Nanobody design against a flavin reductase like protein from Bacillales

The surface covered by the binder combines a largely hydrophobic patch, a polar stretch that offers side-chain and backbone hydrogen bonds, and a scattering of lysines and arginines. It belongs to the target, a flavin reductase like domain-containing protein from Bacillales. The binder is a nanobody (VHH) that initially meets this surface mostly through CDR3. All structures and binding effects here come from computation rather than measurement.

Target sequence: MDTKLLRQTFGKFPTGVTVVTWFDGVGINGITVNSFTSVSLEPALALVSIDKKANALSQMKNNAFTINILSDQQESIAWQFAGRKQEGLEITWIKDGIAPKIEDVCAFIECKPWKEVDAGDHVLFIGEILNFGRTNSEALTFFEGKMGSTKQFIQQ

Starting nanobody: EVQLVESGGGLVQPGGSLRLSCAASGFTFSDYNMGWFRQAPGQEREFVALIDWSDDSTDYEDSAKGRFTISRDNAKNTVYLQMNSLKPEDTGVYFCAAEYVSVSGIAPGYYWGQGTQVTVSS

Predicted complex (target, then binder):
Amino acid sequence: MDTKLLRQTFGKFPTGVTVVTWFDGVGINGITVNSFTSVSLEPALALVSIDKKANALSQMKNNAFTINILSDQQESIAWQFAGRKQEGLEITWIKDGIAPKIEDVCAFIECKPWKEVDAGDHVLFIGEILNFGRTNSEALTFFEGKMGSTKQFIQQ
Amino acid sequence: EVQLVESGGGLVQPGGSLRLSCAASGFTFSDYNMGWFRQAPGQEREFVALIDWSDDSTDYEDSAKGRFTISRDNAKNTVYLQMNSLKPEDTGVYFCAAEYVSVSGIAPGYYWGQGTQVTVSS
Repeated sequence: MDTKLLRQTFGKFPTGVTVVTWFDGVGINGITVNSFTSVSLEPALALVSIDKKANALSQMKNNAFTINILSDQQESIAWQFAGRKQEGLEITWIKDGIAPKIEDVCAFIECKPWKEVDAGDHVLFIGEILNFGRTNSEALTFFEGKMGSTKQFIQQ
Repeated sequence: EVQLVESGGGLVQPGGSLRLSCAASGFTFSDYNMGWFRQAPGQEREFVALIDWSDDSTDYEDSAKGRFTISRDNAKNTVYLQMNSLKPEDTGVYFCAAEYVSVSGIAPGYYWGQGTQVTVSS
């Protein structure tokens, strides 16, 4: 199996960009993924797929998390939680719920744990949605390894 | 526990050669791309070379092409960097890296060694 070609094939599906965030007992951690899926309205469920190699895996087990759908002004936040330290980056956190939220995101989805499904080299973290919100911001996008904006897709 | 331990650094004159080694443990070595990065004082860590786990194809940063050769020995869980025609600009701490790529990520992840110093000076 040529996994490089398979990944390139997956990259033909344009996505948003999320940072999944949680309290780890001493502070806030997060991981950038594009593996978000809406799952169900009744019960209200969302899903992210997390690589078993990521340090996030053990910290997310049976833990609440927020899916922060990033705006097109938040590319540096995406890189910070993708393992690319951004010097001088300051993040404003909203800590009014069971998991931390990033201020000014395109949308957020705050979840309690519902089910975790072992799926090969990943775990599917399905969360039950307790709170959600959105702004009027354009979304950060990801296509074929490149960041973009929904502003680029829409002309007035 | 993932461990990457570099060796083979040192002081060398311009035009000289060094061979770096990186002994790996705590993961299935043959399943990872292996690479080398370097960091000069006051600079960001930069890519030097990578060898693909599946077919041993190699990739190099422009200044290393023709001078450096990355190789791996899966039986010994070791990756090597043969460095020839060394220049003062090659001075820095060289880090071994195990690269993983994920369908859920937007960039590769890395496990890092602690680094070995390479100094090219007359």

Residues are numbered sequentially along each chain, not by an antibody scheme. In the starting model, binder residues Val101 to Ser104 run past target Arg7, Phe10, Val33, Asn34, Asp51 and His122, while binder Ile106 occupies the hydrophobic patch. The binder's Tyr32, Tyr100 and Tyr111 gather around target Lys53. Each variant is made from the best design so far and compared with it.

1. Ala107→Gly in CDR3 ranks far lower than the starting design. The alanine only grazes target Trp79, Ala82 and Arg84, yet the glycine variant has no reliable modelled pose. Such light contacts hardly explain the loss, so the added flexibility of glycine may be unsettling the loop. Ala107 stays.

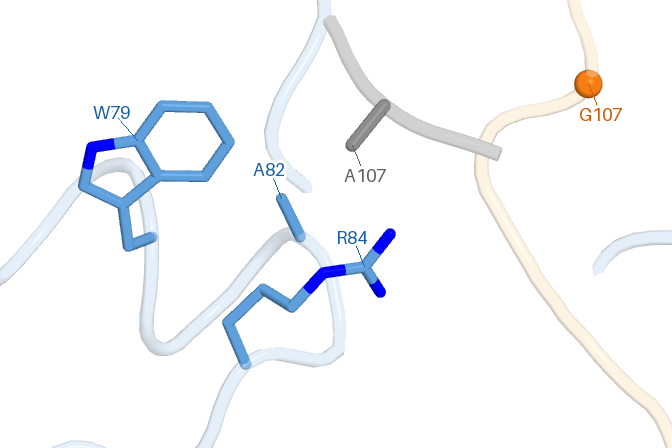
Ala107→Gly near target Trp79, Ala82 and Arg84, laid onto the earlier pose, with the old side chain in gray, the new residue in orange and target residues in blue. These views use one predicted model apiece and draw its polar contacts as dashes; a bond that most other predictions lack is treated as absent in the text.

2. With Ser102→Asn in CDR3, predicted binding is much weaker. The serine rests against target Asp51 and hydrogen-bonds to it and to target His122, whereas the variant cannot be placed with confidence. Asparagine is also polar, but its longer amide probably cannot match the geometry of a small hydroxyl. The change is dropped.

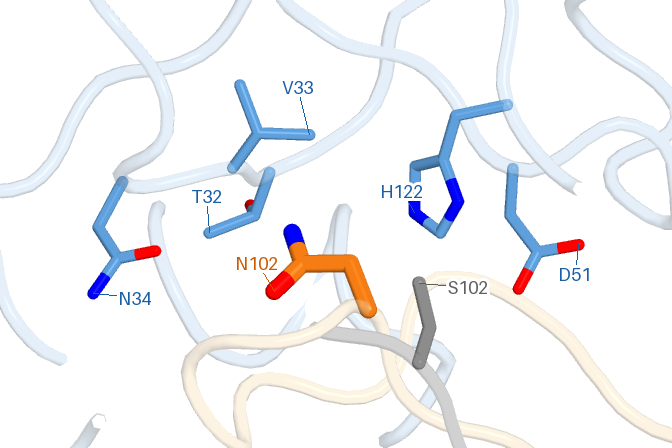
Ser102→Asn with target Thr32, Val33, Asn34, Asp51 and His122.

3. Val103→Pro in CDR3 has a negative predicted effect. Valine lies against the rings of target Phe10 and His122, and with proline the binding pose becomes uncertain. The side chains are similar in size, which suggests that proline's restricted backbone or missing amide hydrogen is the difficulty. Valine is retained.

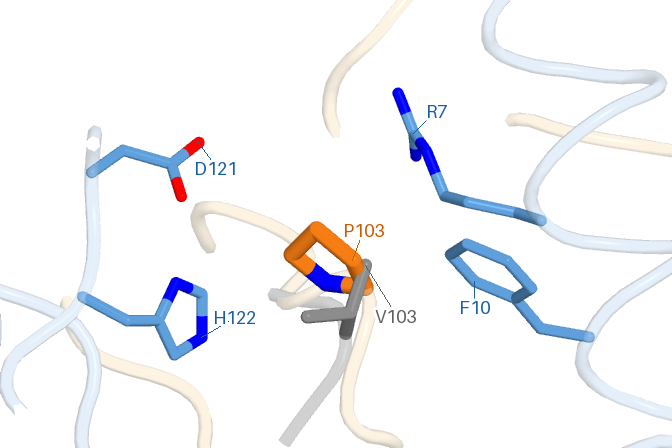
Val103→Pro beside target Arg7, Phe10, Asp121 and His122.

4. The CDR3 change Ile106→Val ranks lower. Isoleucine nestles among target Thr32, Ala78, Trp79, Ala82, Phe142 and Met147, while the valine variant yields no dependable complex. Valine is a carbon smaller and likely fills this hydrophobic pocket less well. The starting design remains the best design so far.

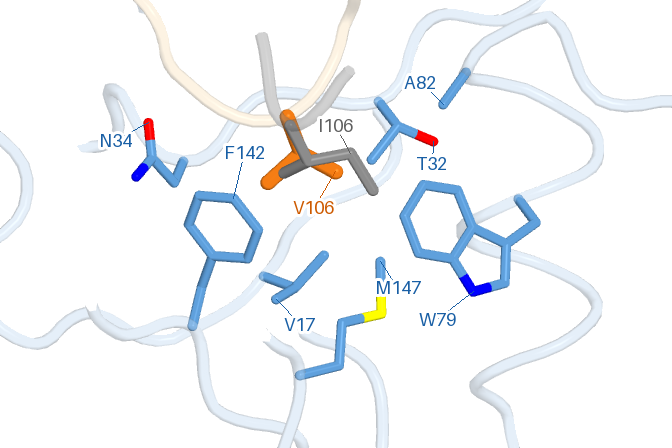
Ile106→Val among target Val17, Thr32, Trp79, Ala82, Phe142 and Met147.

5. Tyr100→Ile and Ser104→Arg, both in CDR3, together weaken predicted binding. Binder Tyr100 leans on target Lys53. Binder Ser104 touches target Val33, pairs backbone to backbone with target Asn34 and hydrogen-bonds to target His122. The variant's pose is too uncertain to assign new contacts. Arginine may be too bulky for the serine's place, but its effect cannot be separated from the loss of the tyrosine. Neither change is kept.

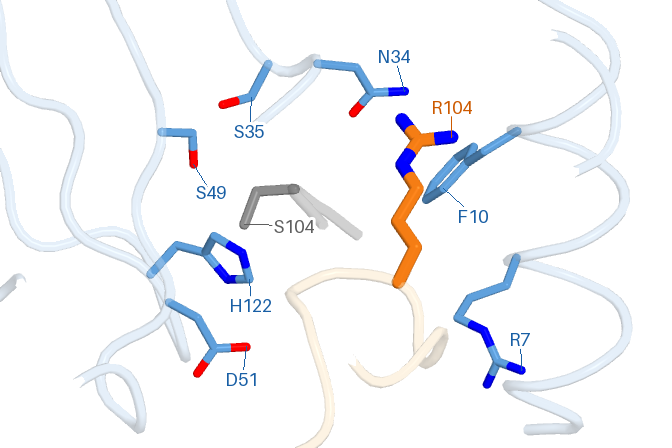
Ser104→Arg laid onto the earlier pose, near target Phe10, Asn34, Ser35, Ser49, Asp51 and His122.

6. For Tyr110→Met in CDR3, the predicted effect is negative. The tyrosine makes only glancing contact with target Arg84, and the methionine variant does not settle into a clear pose. The contacts do not explain this result, and the change is discarded.

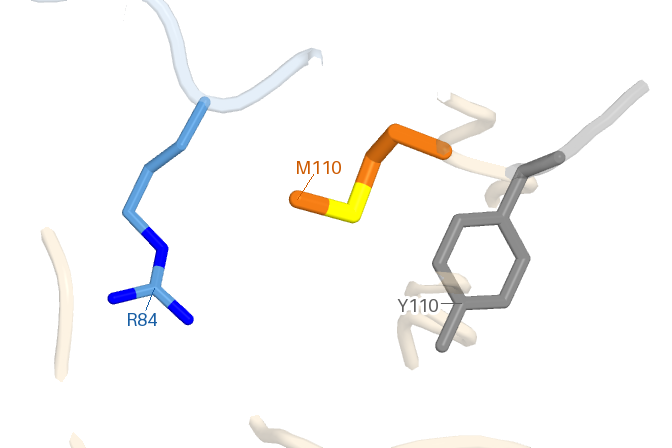
Tyr110→Met next to target Arg84.

7. A variant combining Ser104→Thr, Tyr110→Phe and Tyr111→Phe in CDR3 ranks lower. Before the changes, binder Ser104 bonds to target Asn34 and His122, binder Tyr110 brushes target Arg84, and binder Tyr111 hydrogen-bonds to the backbone of target Lys53. Afterwards there is no trustworthy pose. Threonine's extra methyl group could crowd its site, or a missing tyrosine hydroxyl could matter, but no single cause is isolated. The starting design still stands.

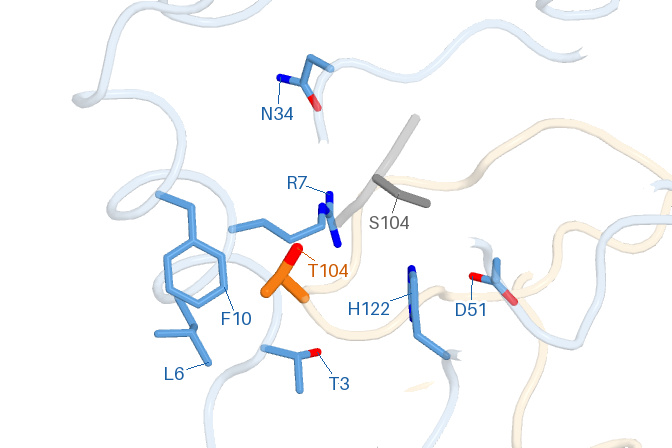
Ser104→Thr laid onto the earlier pose, with target Arg7, Phe10, Asn34, Asp51 and His122.

8. Asp52→Arg in CDR2 with Tyr110→His in CDR3 ranks higher. The aspartate has no lasting contact, whereas the arginine hydrogen-bonds to the backbone of target Gly145 and lies along target Lys146. The histidine rests on target Gly83, replacing the tyrosine's faint touch on target Arg84. The pose also shifts: the backbone of binder Asp31 now bonds to target Arg7, and binder framework residue Phe37 meets target Arg84. Binder Val101, Ser104 and Ile106 lose their packing against target Arg7, Val33 and Ala78, respectively. The gain comes despite like charges drawing close, with binder Arg52 near target Arg84 and binder Glu46 near target Glu87. A broader footprint plausibly outweighs these costs, though neither change can take the credit alone. Both are carried forward.

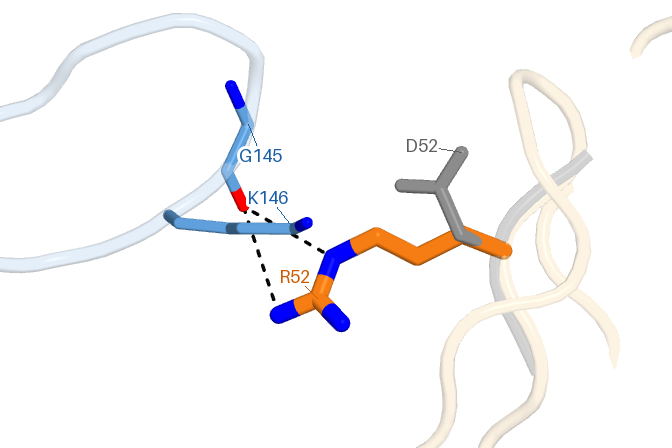
Asp52→Arg by target Gly145 and Lys146, with the earlier binder laid onto the variant's pose.

9. Tyr32→Arg in CDR1 and Val103→Leu in CDR3 make predicted binding much weaker. The tyrosine now only skims target Lys53, and arginine puts a positive charge beside that lysine. Leucine keeps valine's contacts with target Phe10 and His122, and binder Val101 regains its packing against target Arg7. Charge repulsion is a plausible cause, although a poorer fit of the larger leucine cannot be excluded. Variant 8 remains the best design so far.

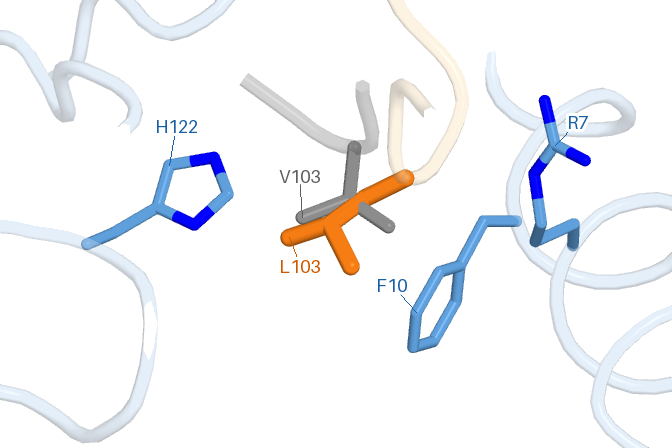
Val103→Leu with target Arg7, Phe10 and His122.

10. The CDR2 pair Leu50→Lys and Trp53→Glu has a strongly negative predicted effect. Leucine sits against target Arg84, and tryptophan spreads over Lys4, Arg7 and Gln8 on a target helix. No convincing pose emerges for the variant. Lysine may repel target Arg84, and glutamate, though suited in charge to that helix, probably cannot replace the broad face of an indole ring. Either could be responsible, and both are dropped.

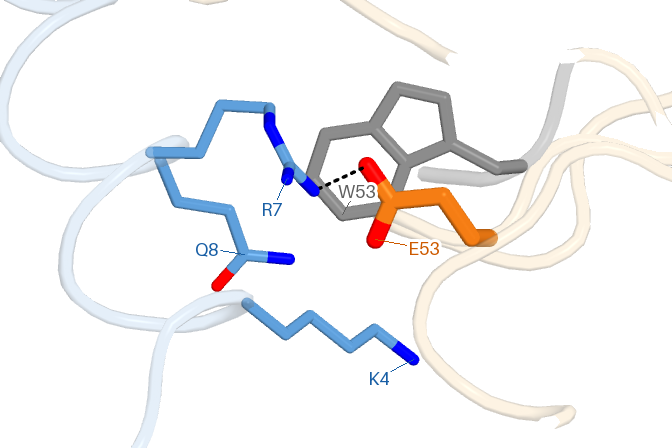
Trp53→Glu beside target Lys4, Arg7 and Gln8.

11. With Ile106→Phe in CDR3, predicted binding is stronger. Phenylalanine keeps the isoleucine's current contacts with target Val17, Thr32, Trp79, Ala82, Phe142 and Met147, and also reaches target Val33. Nearby, binder Ser104 touches target Val33 again, binder Pro108 gains contact with target Lys53, and binder Tyr100 trades target Lys53 for Arg7. Taken with the valine result in variant 4, this suggests that the pocket favors a larger hydrophobic side chain, perhaps helped by its own aromatic lining. Phe106 joins the best design so far.

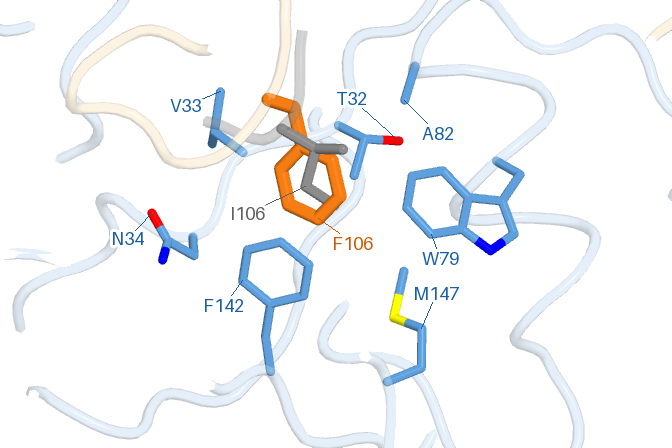
Ile106→Phe among target Thr32, Val33, Trp79, Ala82, Phe142 and Met147.

12. Pro108→Tyr in CDR3 ranks far lower. Tyrosine retains the proline's contacts with target Asp51, Lys53 and Ala54, and even adds a hydrogen bond to that aspartate. Elsewhere in the loop, however, binder Ser102 and Ser104 stop packing against target Asp51 and Val33, respectively, and binder Gly105 loses its backbone hydrogen bond to target Asn34. The compact, rigid proline probably supports a loop shape that is worth more than the local gain. It stays in place.

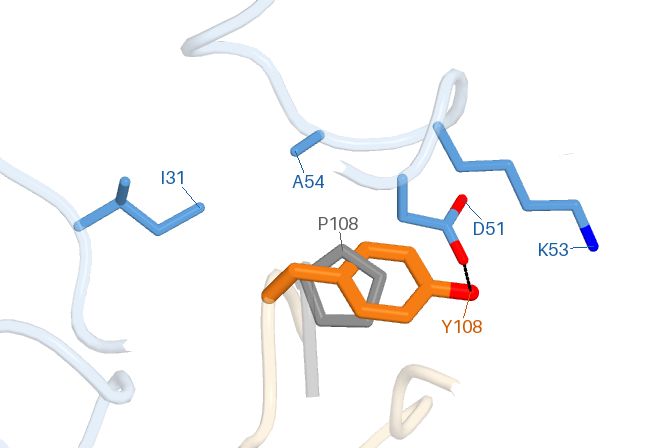
Pro108→Tyr near target Ile31, Asp51, Lys53 and Ala54.

13. Leu50→Ile and Ser54→Thr in CDR2, together with Tyr111→Met in CDR3, have a positive predicted effect. Isoleucine lies against target Arg84 just as leucine does. The serine's marginal contact with target Gln8 gives way to a threonine with no consistent partner, and in this pose neither tyrosine nor methionine at binder position 111 steadily engages the target. These contacts do not account for the gain or show which change supplies it. All three are carried forward.

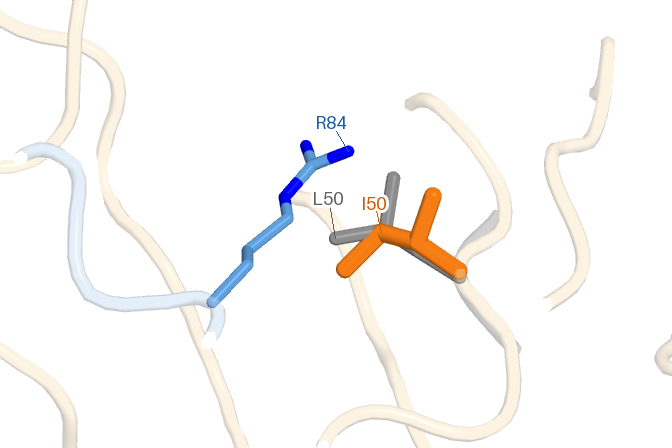
Leu50→Ile next to target Arg84.

14. When Asp31→Leu and Asn33→Arg in CDR1 accompany Gly105→Tyr in CDR3, predicted binding is much weaker. The backbones of binder Asp31 and Gly105 hydrogen-bond to target Arg7 and Asn34, respectively, and binder Asn33 just reaches target Arg84. The variant cannot be positioned reliably. A tyrosine may not fit where glycine brings the loop close to the target, and the new arginine may repel target Arg84, but the effects are not separable. The design from variant 13 is retained.

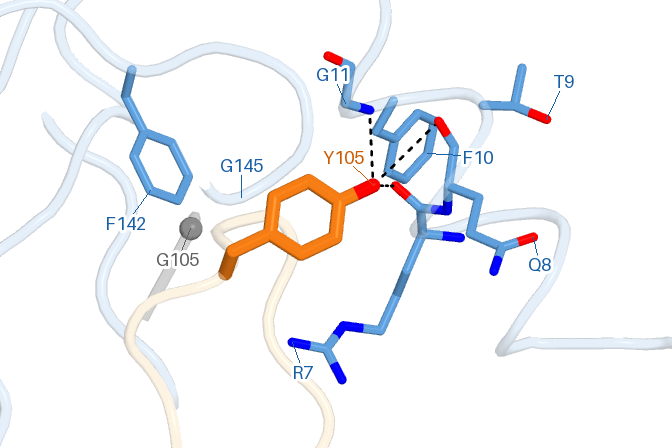
Gly105→Tyr with target Arg7, Gln8, Phe10, Gly11, Phe142 and Gly145.

15. Asn33→Tyr in CDR1, combined with Ser102→Gly and Ser104→Arg in CDR3, ranks far lower. The asparagine has little contact with target Arg84, but the serines between them hydrogen-bond to target Asn34, Asp51 and His122. With the replacements, the model offers no credible pose. Losing the serine hydroxyls is a likely contributor, consistent with variants 2, 5 and 7, though this variant isolates none of its changes. None is kept.

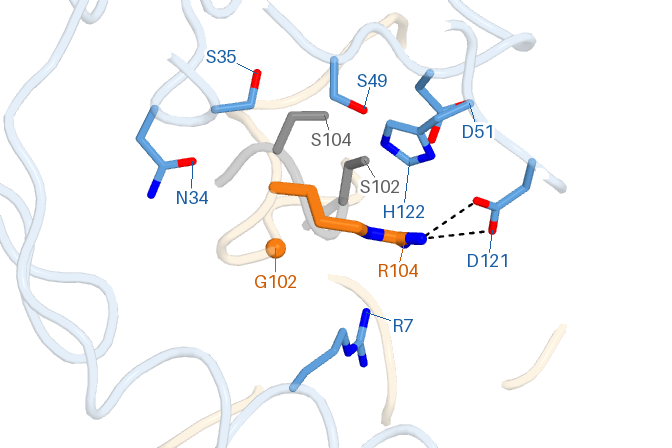
Ser104→Arg and Ser102→Gly near target Asn34, Ser35, Ser49, Asp51, Asp121 and His122.

The best design overall is variant 13, which carries Leu50→Ile, Asp52→Arg, Ser54→Thr, Ile106→Phe, Tyr110→His and Tyr111→Met. It ranks far higher than the starting design, and its interface is predicted with confidence.

Final nanobody: EVQLVESGGGLVQPGGSLRLSCAASGFTFSDYNMGWFRQAPGQEREFVAIIRWTDDSTDYEDSAKGRFTISRDNAKNTVYLQMNSLKPEDTGVYFCAAEYVSVSGFAPGHMWGQGTQVTVSS

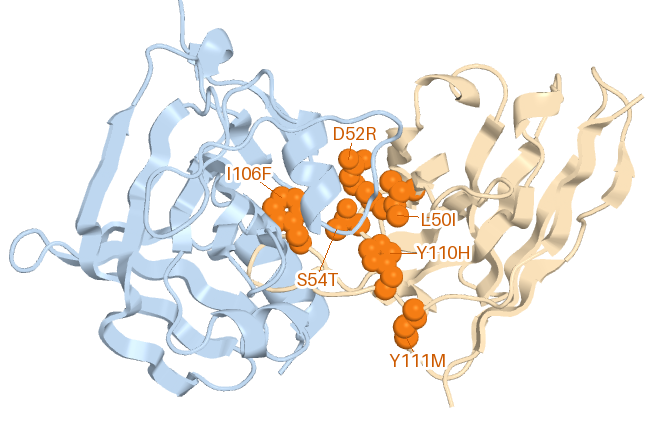
The whole final complex, with the target in pale blue, the binder in pale orange and side chains that differ from the start as orange spheres.

The predictions favor a binder whose CDR3 fills the hydrophobic pocket around target Trp79, Phe142 and Met147. At binder position 106, phenylalanine is preferred to isoleucine, and isoleucine to valine. The neighboring binder residues do best as they are: small hydroxyls at Ser102 and Ser104 for the site around target Asp51 and His122, a compact hydrophobic Val103 against target Phe10, and Gly105 with its backbone bonded to target Asn34. Binder Ala107 and Pro108 appear to support the loop's shape. The evidence for positions 104 and 105 is less direct, since they change only in combinations.

Around that core, the favored design also uses CDR2 and the framework. Binder Trp53 lays a broad ring over the target helix bearing Arg7, while binder Arg52 and His110, favored as a pair, bond to the target backbone at Gly145 and Gly83. Target Arg84 is surrounded by the binder's hydrophobic Phe37, Phe47 and Ile50 and forms salt bridges with binder Asp59 and Glu99. Binder Glu44 and Asp55 likewise pair with target Lys85 and Lys146. The predictions argue against shrinking the side chain in the pocket, enlarging the loop's small residues, or altering its glycines and prolines, even for an extra hydrogen bond. More tentatively, they disfavor positive charge at binder positions 32, 33 and 50, which face target Lys53 or Arg84.